# Antibody Fv variants against an Aeromonas ArsR family regulator

The target was an ArsR family transcriptional regulator from Aeromonas.

Target sequence: MSGKEFVLEDQRLIILKELKDQNGYETNDSILDVVLESWGHRISRDAVRTQICWLEEQNLVTTRTMGEYLIAKLTSRGFDVAKGDATVPGVKKPRPE

Starting Fv, numbered sequentially along each chain: VH: QVQLVQSGAEVKKPGSSVKVSCKASGGTSSDYERHWVRQAPGQGLEWMGIIFLSRGSTYYNQRFKGRVTITADESTSTAYMELSSLRSEDTAVYYCARRGERHRNTRLMGVWGQGTLVTVSS VL: DIVMTQTPLSLSVTPGQPASISCRSSQSVPPYLGVILLHWYLQKPGQSPQLLIYEASNRFSGVPDRFSGSGSGTDFTLKISRVEAEDVGVYYCMQSRRLLLTFGQGTKLEIK

Folding the sequences together gives this model.
């Protein structure tokens, strides 16, 4: 695994864990960008959207557009991955809760 | 050693706004973020929000319901917290804080300003 | 929100005796990258808060080794092996696992 792939896998896990912690298991890309920055991932909003779209392709989130915001919401499988009950290649394995 | 120096005490009337400044100086580490925390008289600590200075990205405690605005000027290493629609229960000491010089964790408040007393009274 | 509940709220200790402060979270504080994002602060009378213990068990720079922290999940403890007069103040736990950072209500330590 390259260093770039490891970083992306960590970012994806952070997104899933944040969605798990949010009321309604959803939030927007602007909030996720700040959360990622607080964990040391200083990436553009477009890069956050790319990761959200990748997660949607894996059926870990669903998305909708609200104005200029991209809203991501966990699926059942996304919740299981965030919790550590399931694994998906391309997402860092979380420690068991 | 990095120090955070805040603007002086203020007395305000209900319904007005206050803007507190917090300048970092004397440090050798990058100045990435600034937290704001308040403490009402005889009460505990309440986290208000964080700003990341380079991009101006913020995250707020929703208990303030959009009354708080945190801004920064990266070139002067200064953050600002503005609290609007002031109420008497907003009387508190307002602190800024950041990570310690040897620590990369931006969610860890290792360095604190001296505090700014804001008194809201008629 | 993760609510942090401290017990006791007030503690009166004879100098040289141990003290123990408990912090309980309303939700698990699971590790992130192998670290537990639970911290302890001390606010001495008339002063700003100061970081005492970070990441559950690490002493911050200049903190005496009589202070120790432990715990995981929802239960965390700060211990002082031998209380000294300079330890007077209010102790706060804080979680930083979620970006909405939350403090416990504080434990006031006094010398009897």
């Amino acid at each position: 695994m390259s260093g770039k792939e490891f970083v992306l896998e960590d970012q994806r896990l952070i997104i899933l864990k944040e969605l798990k912690d949010q009321n309604g298991y959803e939030t927007n890309d602007s909030i996720l960008d700040v959360v990622l920055e607080s964990w040391g991932h200083r990436i553009s909003r477009d890069a956050v959207r790319t990761q959200i779209c990748w997660l949607e392709e894996q059926n870990l989130v669903t998305t909708r557009t609200m104005g200029e915001y991209l809203i991501a919401k966990l699926t059942s499988r996304g919740f299981d991955v965030a919790k550590g009950d399931a694994t998906v290649p391309g997402v860092k394995k979380p420690r068991p809760e | 050693q990095v120090q955070l120096v805040q603007s002086g005490a203020e007395v305000k009337k209900p319904g007005s706004s206050v803007k507190v400044s917090c300048k970092a100086s004397g440090g050798t580490s990058s100045d990435y973020e600034r937290h704001w925390v308040r403490q009402a008289p005889g009460q505990g600590l309440e986290w208000m929000g964080i700003i990341f200075l380079s991009r101006g990205s913020t995250y707020y405690n929703q208990r303030f319901k959009g009354r708080v605005t945190i801004t920064a000027d990266e070139s002067t290493s200064t953050a600002y917290m503005e609290l609007s629609s002031l109420r008497s229960e907003d009387t508190a000491v307002y602190y800024c804080a950041r990570r310690g010089e040897r620590h990369r964790n931006t969610r860890l408040m290792g360095v604190w300003g001296q505090g700014t007393l804001v008194t809201v009274s008629s | 929100d993760i609510v942090m509940t401290q017990t006791p709220l007030s503690l009166s200790v004879t100098p040289g005796q141990p003290a123990s402060i408990s912090c309980r979270s309303s939700q698990s504080v699971p590790p992130y990258l192998g670290v537990i994002l639970l911290h302890w602060y001390l606010q001495k009378p008339g002063q700003s808060p100061q970081l005492l213990i970070y990441e559950a068990s690490n002493r911050f720079s200049g903190v005496p080794d009589r202070f120790s922290g432990s715990g995981s999940g929802t239960d965390f403890t700060l211990k002082i092996s031998r209380v000294e007069a300079e330890d007077v103040g209010v102790y706060y736990c804080m979680q930083s696992r979620r970006l909405l950072l939350t403090f416990g209500q504080g434990t006031k330590l006094e010398i009897k």

All structures and effects on binding described here were computed predictions, not measurements.

## Variant 1

With aspartate in place of VH Tyr32, serine in place of VH Thr106, tryptophan in place of VH Arg107 and methionine in place of VL Leu37, the Fv was predicted to bind far more weakly than the start. VH Thr106 and Arg107 had hydrogen-bonded to target Ser38, VH Arg107 and VL Leu37 had flanked target Trp39, and VH Tyr32 had rested against target Arg42. No reliable complex emerged to show which loss mattered.

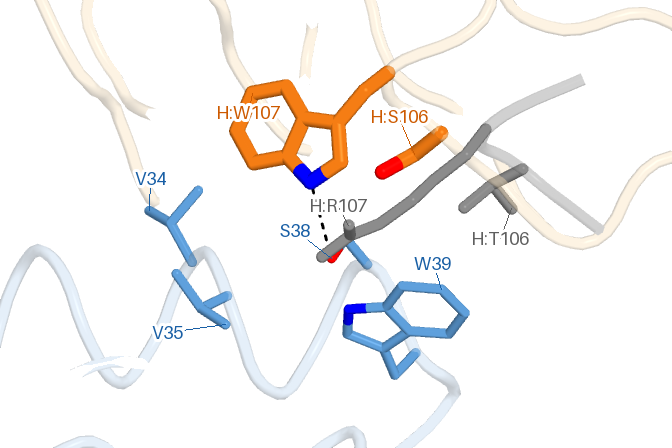
VH Arg107 to tryptophan and VH Thr106 to serine near target Ser38 and Trp39, with old side chains gray, new ones orange and target residues blue. In every panel, a dashed line is a polar contact in that particular model; the discussion ignores those that don't recur across predictions.

## Variant 2

Valine in place of VH Arg55 and tryptophan in place of VL Leu33 weakened predicted binding sharply. The CDR-H2 arginine had formed salt bridges with target Asp33 and Glu37 and a hydrogen bond to the backbone of target Ile43, whereas the leucine had only grazed the target. Valine's side chain can make none of those bonds, a plausible cause, although the variant could not be placed with confidence.

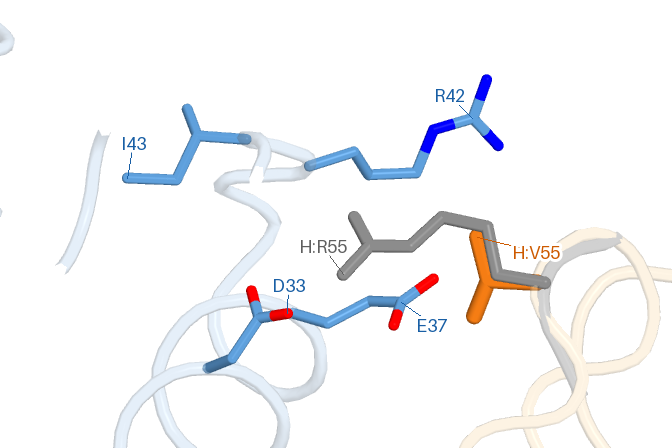
VH Arg55 to valine, laid onto the earlier pose, near target Asp33, Glu37 and Ile43.

## Variant 3

Predicted binding stayed about level with lysine in place of VH Arg55, proline in place of VH Met109, phenylalanine in place of VL Tyr32 and lysine in place of VL Arg98. VH Lys55 preserved the arginine's charge and polar bonds, VL Lys98 still met target Asp21, and VH position 109 had no lasting contact either way. VL Phe32 added target Lys17 to its neighbors Ile14 and Trp39. The start remained the running best.

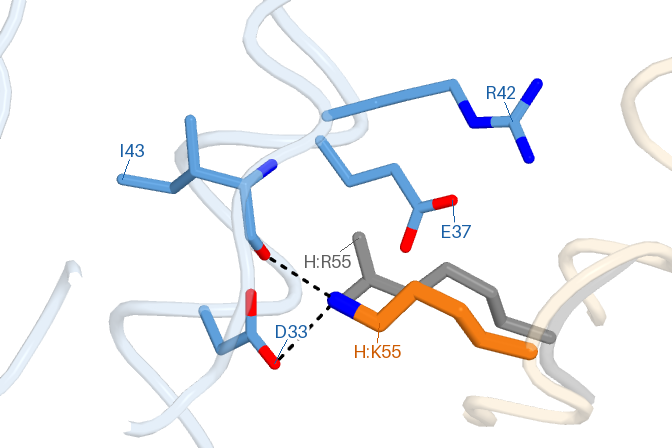
VH Arg55 to lysine near target Asp33, Glu37 and Ile43.

## Variant 4

This variant, with lysine in place of VH Phe52 and tyrosine in place of VL Leu33, was predicted to bind much more weakly. The CDR-H2 phenylalanine had lain against target Glu37 and Ser38. Even beside a glutamate, a flexible charged chain may be a poor substitute for a flat ring, but there was no dependable model to separate the swaps.

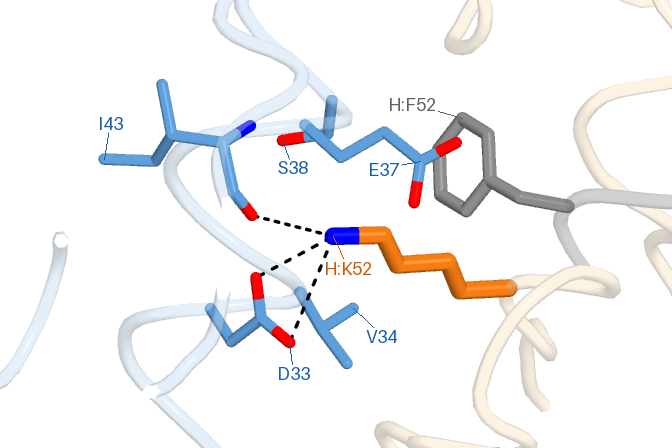
VH Phe52 to lysine near target Val34, Glu37 and Ser38.

## Variant 5

Glutamate in place of VH Tyr32, paired with histidine in place of VH Phe52, brought a large drop in predicted binding. The original rings had covered target Arg42 and target Glu37 and Ser38, respectively. Glutamate could in principle pair with that arginine, yet no convincing bound arrangement appeared, suggesting that the original packing was worth more.

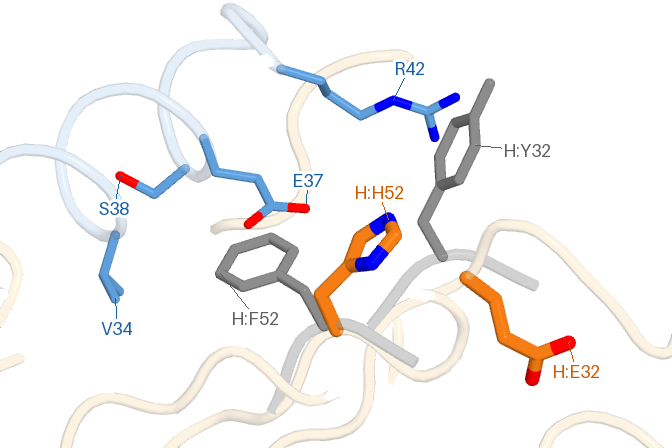
VH Phe52 to histidine and VH Tyr32 to glutamate, laid onto the earlier pose, near target Glu37, Ser38 and Arg42.

## Variant 6

Aspartate in place of VH Arg55, leucine in place of VH Tyr59, tyrosine in place of VH Thr106 and phenylalanine in place of VL Tyr32 gave an Fv predicted to bind far more weakly. Its position on the target was unresolved. The aspartate would have faced target Asp33 and Glu37, making repulsion a likely contributor. VH Tyr59's packing against target Ile31 and Val34 may also have suffered.

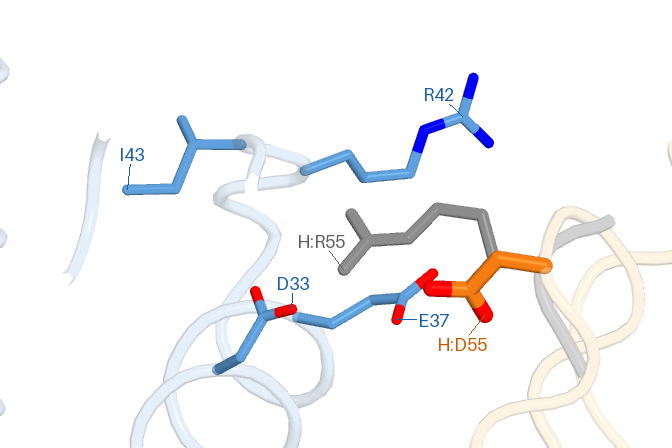
VH Arg55 to aspartate, laid onto the earlier pose, near target Asp33 and Glu37.

## Variant 7

Carrying serine in place of VH Asn105, isoleucine in place of VL Val29, phenylalanine in place of VL Tyr32 and leucine in place of VL Val35, this variant was predicted to bind more tightly. It became the running best, with all four swaps carried forward.

In CDR-L1, VL Leu35 reached target Trp39, which the shorter valine had not. VL Phe32 added target Lys17, and the unchanged VL Leu33 settled against target Ile14 and Trp39. VL Arg97 also no longer sat beside the like-charged target Lys17. VH Ser105 only brushed target Trp39, and VL Ile29 made no steady contact. Better nonpolar cover for the tryptophan may have outweighed packing lost elsewhere, though no single swap could be credited.

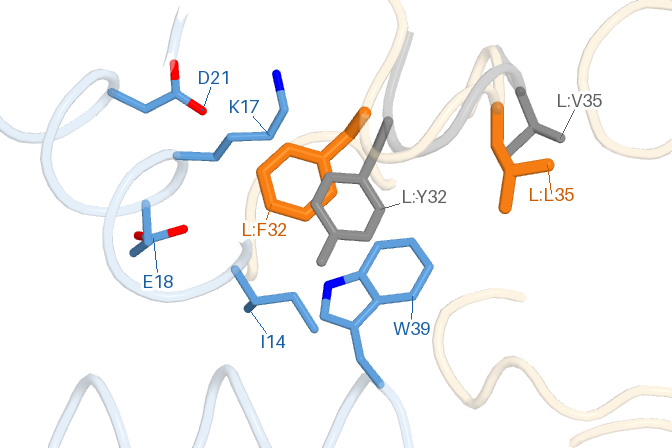
VL Tyr32 to phenylalanine and VL Val35 to leucine near target Ile14, Lys17 and Trp39, with the old binder laid onto the new pose.

## Variant 8

With aspartate in place of VH Glu33 and asparagine back in place of VH Ser105, the Fv was predicted to bind far more tightly. Both swaps were kept in the new running best.

VH Asn105 now packed against target Trp39, as it had not in the start. VH Asp33, like the glutamate, had no steady target contact. Nearby, however, VH Ser30 gained a hydrogen bond to target Arg42, and VH Arg55 shifted its packing from target Glu37 to target Ile43 and Ser44. The shorter acid may have let these VH loops seat differently, but its effect was not isolated.

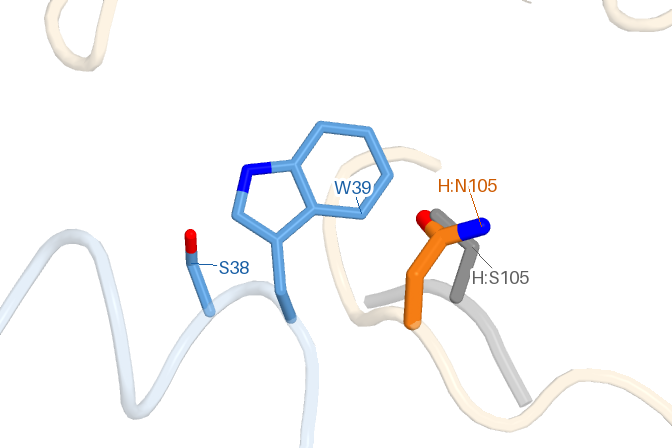
VH Ser105 to asparagine near target Ser38 and Trp39.

## Variant 9

Aspartate in place of VH Ser54 and histidine in place of VH Tyr59 left predicted binding essentially unchanged, and neither was kept. The serine had skimmed target Arg42, while the aspartate sat near the like-charged target Glu37. Histidine held target Val34 but lost target Ile31. Both changes looked unfavorable, so the contacts did not explain the tolerance.

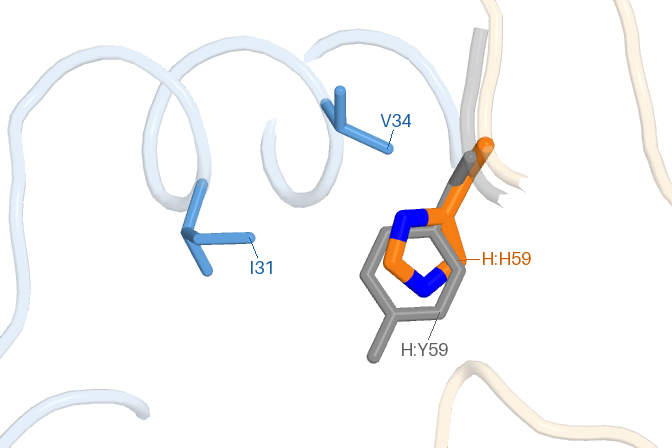
VH Tyr59 to histidine near target Ile31 and Val34.

## Variant 10

The swaps were serine in place of VH Thr58, aspartate in place of VH Tyr59, lysine in place of VH Arg107 and tyrosine in place of VL Arg97, and predicted binding fell steeply. In the running best, VL Arg97 formed a salt bridge with target Asp21, which tyrosine cannot do. Aspartate also seemed ill suited to the nonpolar target Ile31 and Val34. Without a trustworthy complex, both reasons remained inferences.

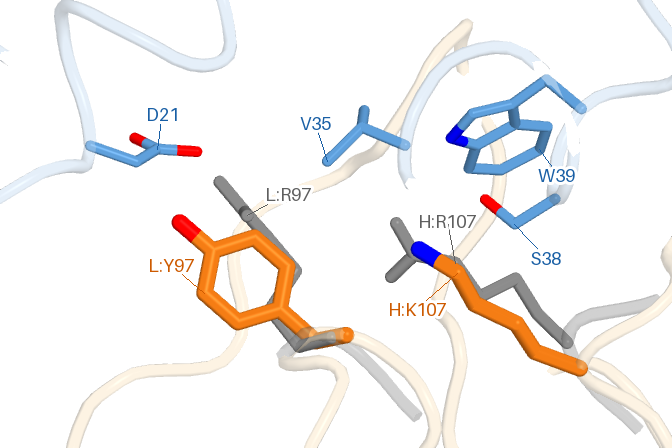
VH Arg107 to lysine and VL Arg97 to tyrosine, laid onto the earlier pose, near target Asp21, Ser38 and Trp39.

## Variant 11

An Fv with methionine in place of VH Tyr59 and tyrosine in place of VL Leu35 was predicted to bind more weakly. Methionine kept target Val34 and lost target Ile31, but histidine had done likewise without evident cost. VL Tyr35 still touched target Trp39, while VH Arg107 stopped packing against target Ser38, so the bulkier ring may have disturbed that neighborhood.

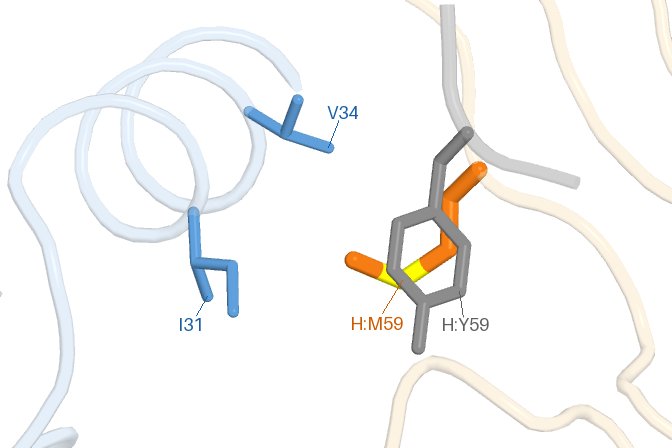
VH Tyr59 to methionine near target Ile31 and Val34.

## Variant 12

Alanine in place of VH Ser30, tyrosine in place of VH Phe52, arginine in place of VH Ser57 and lysine in place of VH Arg107 made predicted binding much weaker. VH Arg57 traded a hydrogen bond for salt bridges with target Asp33 and Glu37, and VH Tyr52 kept the ring's contacts. However, VH Ala30 lost the bond to target Arg42, VH Lys107 left target Trp39, and VH Tyr32 lost its bond to the backbone of target Glu37. The added charge pairs apparently could not compensate.

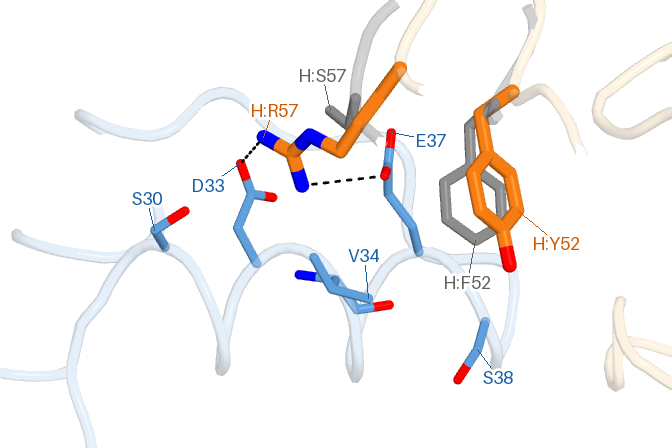
VH Ser57 to arginine and VH Phe52 to tyrosine near target Asp33, Val34, Glu37 and Ser38.

## Variant 13

Combining leucine in place of VH Phe52, leucine in place of VL Ile29, tyrosine in place of VL Phe32 and lysine in place of VL Arg97 produced a variant predicted to bind far more weakly. VL Lys97 lost the salt bridge to target Asp21 and lay near the like-charged target Lys20. VL Tyr32 gave up target Glu18, although VH Leu52 still met target Glu37 and Ser38. Conserving charge or general character seemed insufficient to conserve the fit.

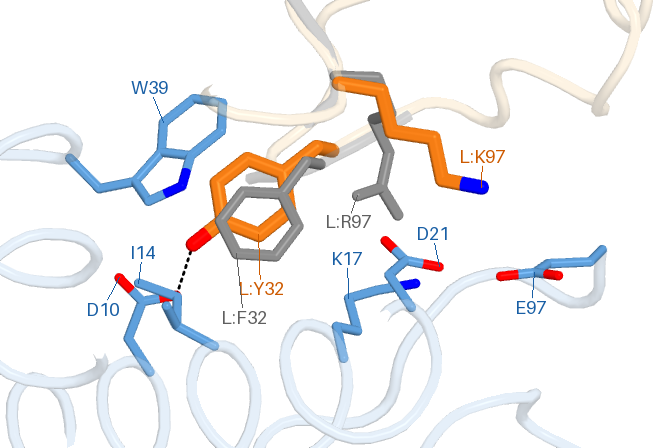
VL Phe32 to tyrosine and VL Arg97 to lysine near target Lys17, Asp21 and Trp39, with the old binder laid onto the new pose.

## Variant 14

Leucine in place of VH Phe52 and lysine in place of VL Arg97 recurred, now with glycine in place of VH Thr106 and phenylalanine in place of VL Leu37. Predicted binding was again far weaker, and no credible pose was found. The swaps shared with variant 13 were suspects, as was crowding where VL Leu37 had met target Trp39.

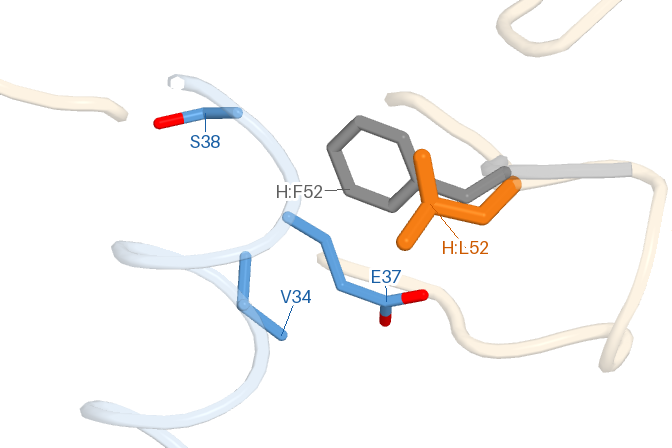
VH Phe52 to leucine, laid onto the earlier pose, near target Val34, Glu37 and Ser38.

## Variant 15

Given lysine in place of VH Tyr32, isoleucine in place of VH Thr106, leucine in place of VL Phe32 and valine in place of VL Leu99, the Fv was predicted to bind much more weakly. The model was too uncertain to assign new contacts. Lysine would have brought positive charge toward target Arg42, and the smaller VL side chains may have covered less of target Trp39, Val34 and Val35.

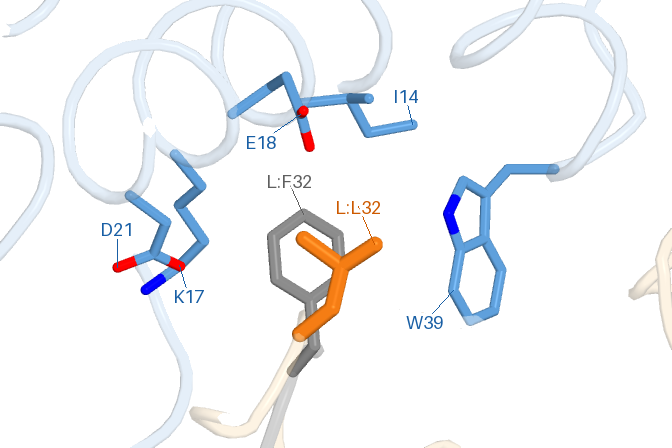
VL Phe32 to leucine near target Lys17, Glu18 and Trp39.

## Variant 16

Lysine in place of VH Arg55, isoleucine in place of VH Thr58, serine in place of VL Phe32 and alanine in place of VL Gly34 greatly reduced predicted binding. VL Ser32 retained target Trp39 but lost target Lys17 and Glu18. VH Lys55 made salt bridges but lacked the arginine's packing against target Ile43 and Ser44, which had not yet formed when variant 3 tolerated lysine. Either loss could have mattered. VH Ile58 stayed peripheral, and VL Ala34 picked up target Arg95.

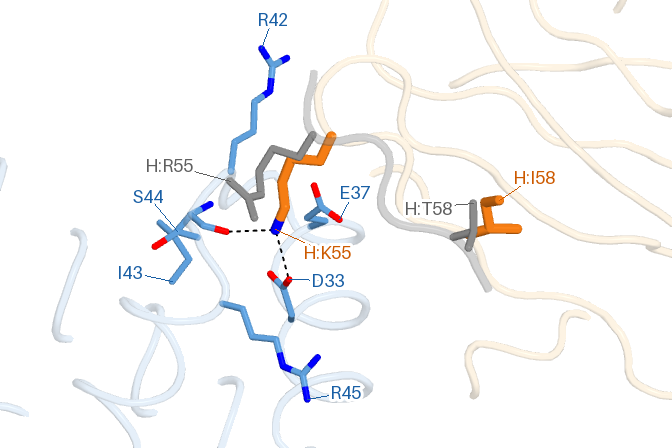
VH Arg55 to lysine and VH Thr58 to isoleucine, with target Asp33, Glu37, Ile43 and Ser44.

## Variant 17

With glycine in place of VH Thr106 and valine in place of VL Leu35, the variant was predicted to bind about as tightly as the running best, which it did not replace. Glycine lost threonine's side-chain hydrogen bond but kept the backbone-to-backbone bond with target Ser38. Valine no longer reached target Trp39, which argued against VL Leu35 alone explaining variant 7.

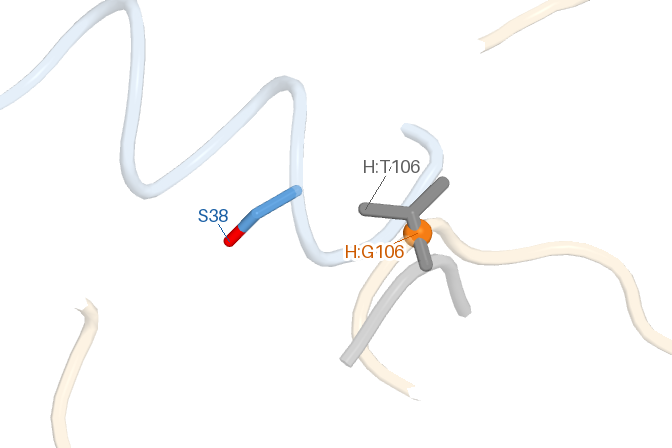
VH Thr106 to glycine beside target Ser38.

## Variant 18

Leucine in place of VH Tyr32 and tyrosine in place of VH Phe52 led to far weaker predicted binding. VH Tyr32 had bonded to the backbone of target Glu37 and lain against target Gly40 and Arg42, and leucine did neither. VH Tyr52 retained its contacts but was not necessarily harmless: as in variant 12, the bond from VH position 30 to target Arg42 disappeared, along with VH Arg55's packing against target Ile43 and Ser44.

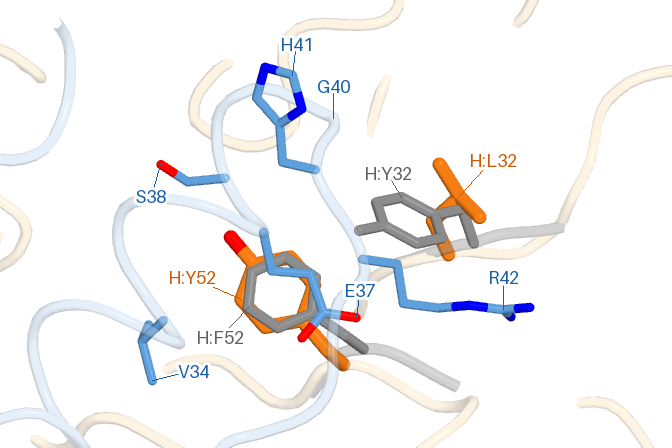
VH Phe52 to tyrosine and VH Tyr32 to leucine near target Glu37, Ser38, Gly40 and Arg42.

## The overall best and what this target wants

Variant 8 was the overall best, predicted to bind far more tightly than the start, with moderate confidence in its modelled interface. It differed from the start by VH Asp33 and VL Ile29, Phe32 and Leu35.

Final Fv: VH: QVQLVQSGAEVKKPGSSVKVSCKASGGTSSDYDRHWVRQAPGQGLEWMGIIFLSRGSTYYNQRFKGRVTITADESTSTAYMELSSLRSEDTAVYYCARRGERHRNTRLMGVWGQGTLVTVSS VL: DIVMTQTPLSLSVTPGQPASISCRSSQSIPPFLGLILLHWYLQKPGQSPQLLIYEASNRFSGVPDRFSGSGSGTDFTLKISRVEAEDVGVYYCMQSRRLLLTFGQGTKLEIK

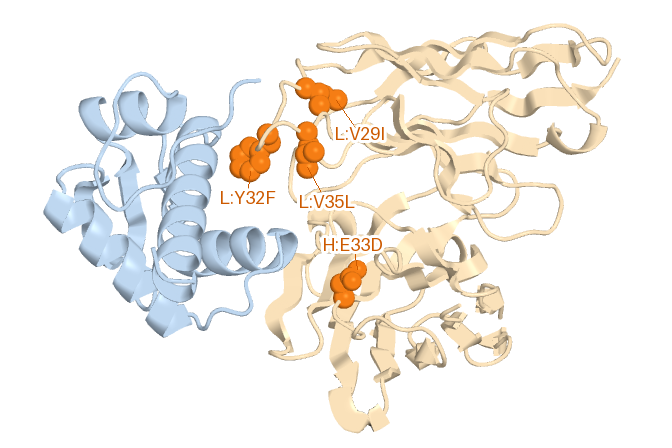
The whole final complex, with the target pale blue, the binder pale orange and side chains that differ from the start as orange spheres.

The predictions favored largely nonpolar cover around target Trp39, supplied by VL Phe32, Leu33 and Leu37 alongside VH Asn105 and Arg107. They also favored arginine at VL position 97 to reach target Asp21, and hydrophobic surface from VL Leu99 and VH Tyr59 against target Val34.

Along target Glu37 to Ser44, the preferred set combined rings with hydrogen-bond donors. VH Phe52 lay on the helix, VH Tyr32 bonded to its backbone, VH Ser30 and Ser57 bonded to target Arg42 and Glu37, respectively, and VH Arg55 linked that glutamate to the following loop. Histidine at VH position 59, glycine at VH position 106 and valine at VL position 35 were tolerated.

The predictions disfavored variants that removed the positive charge at VH position 55, replaced VH Tyr32, Phe52 or Arg107 or VL Arg97, or took the ring from VL position 32. Because swaps always came in groups, these preferences were patterns across variants and not isolated effects.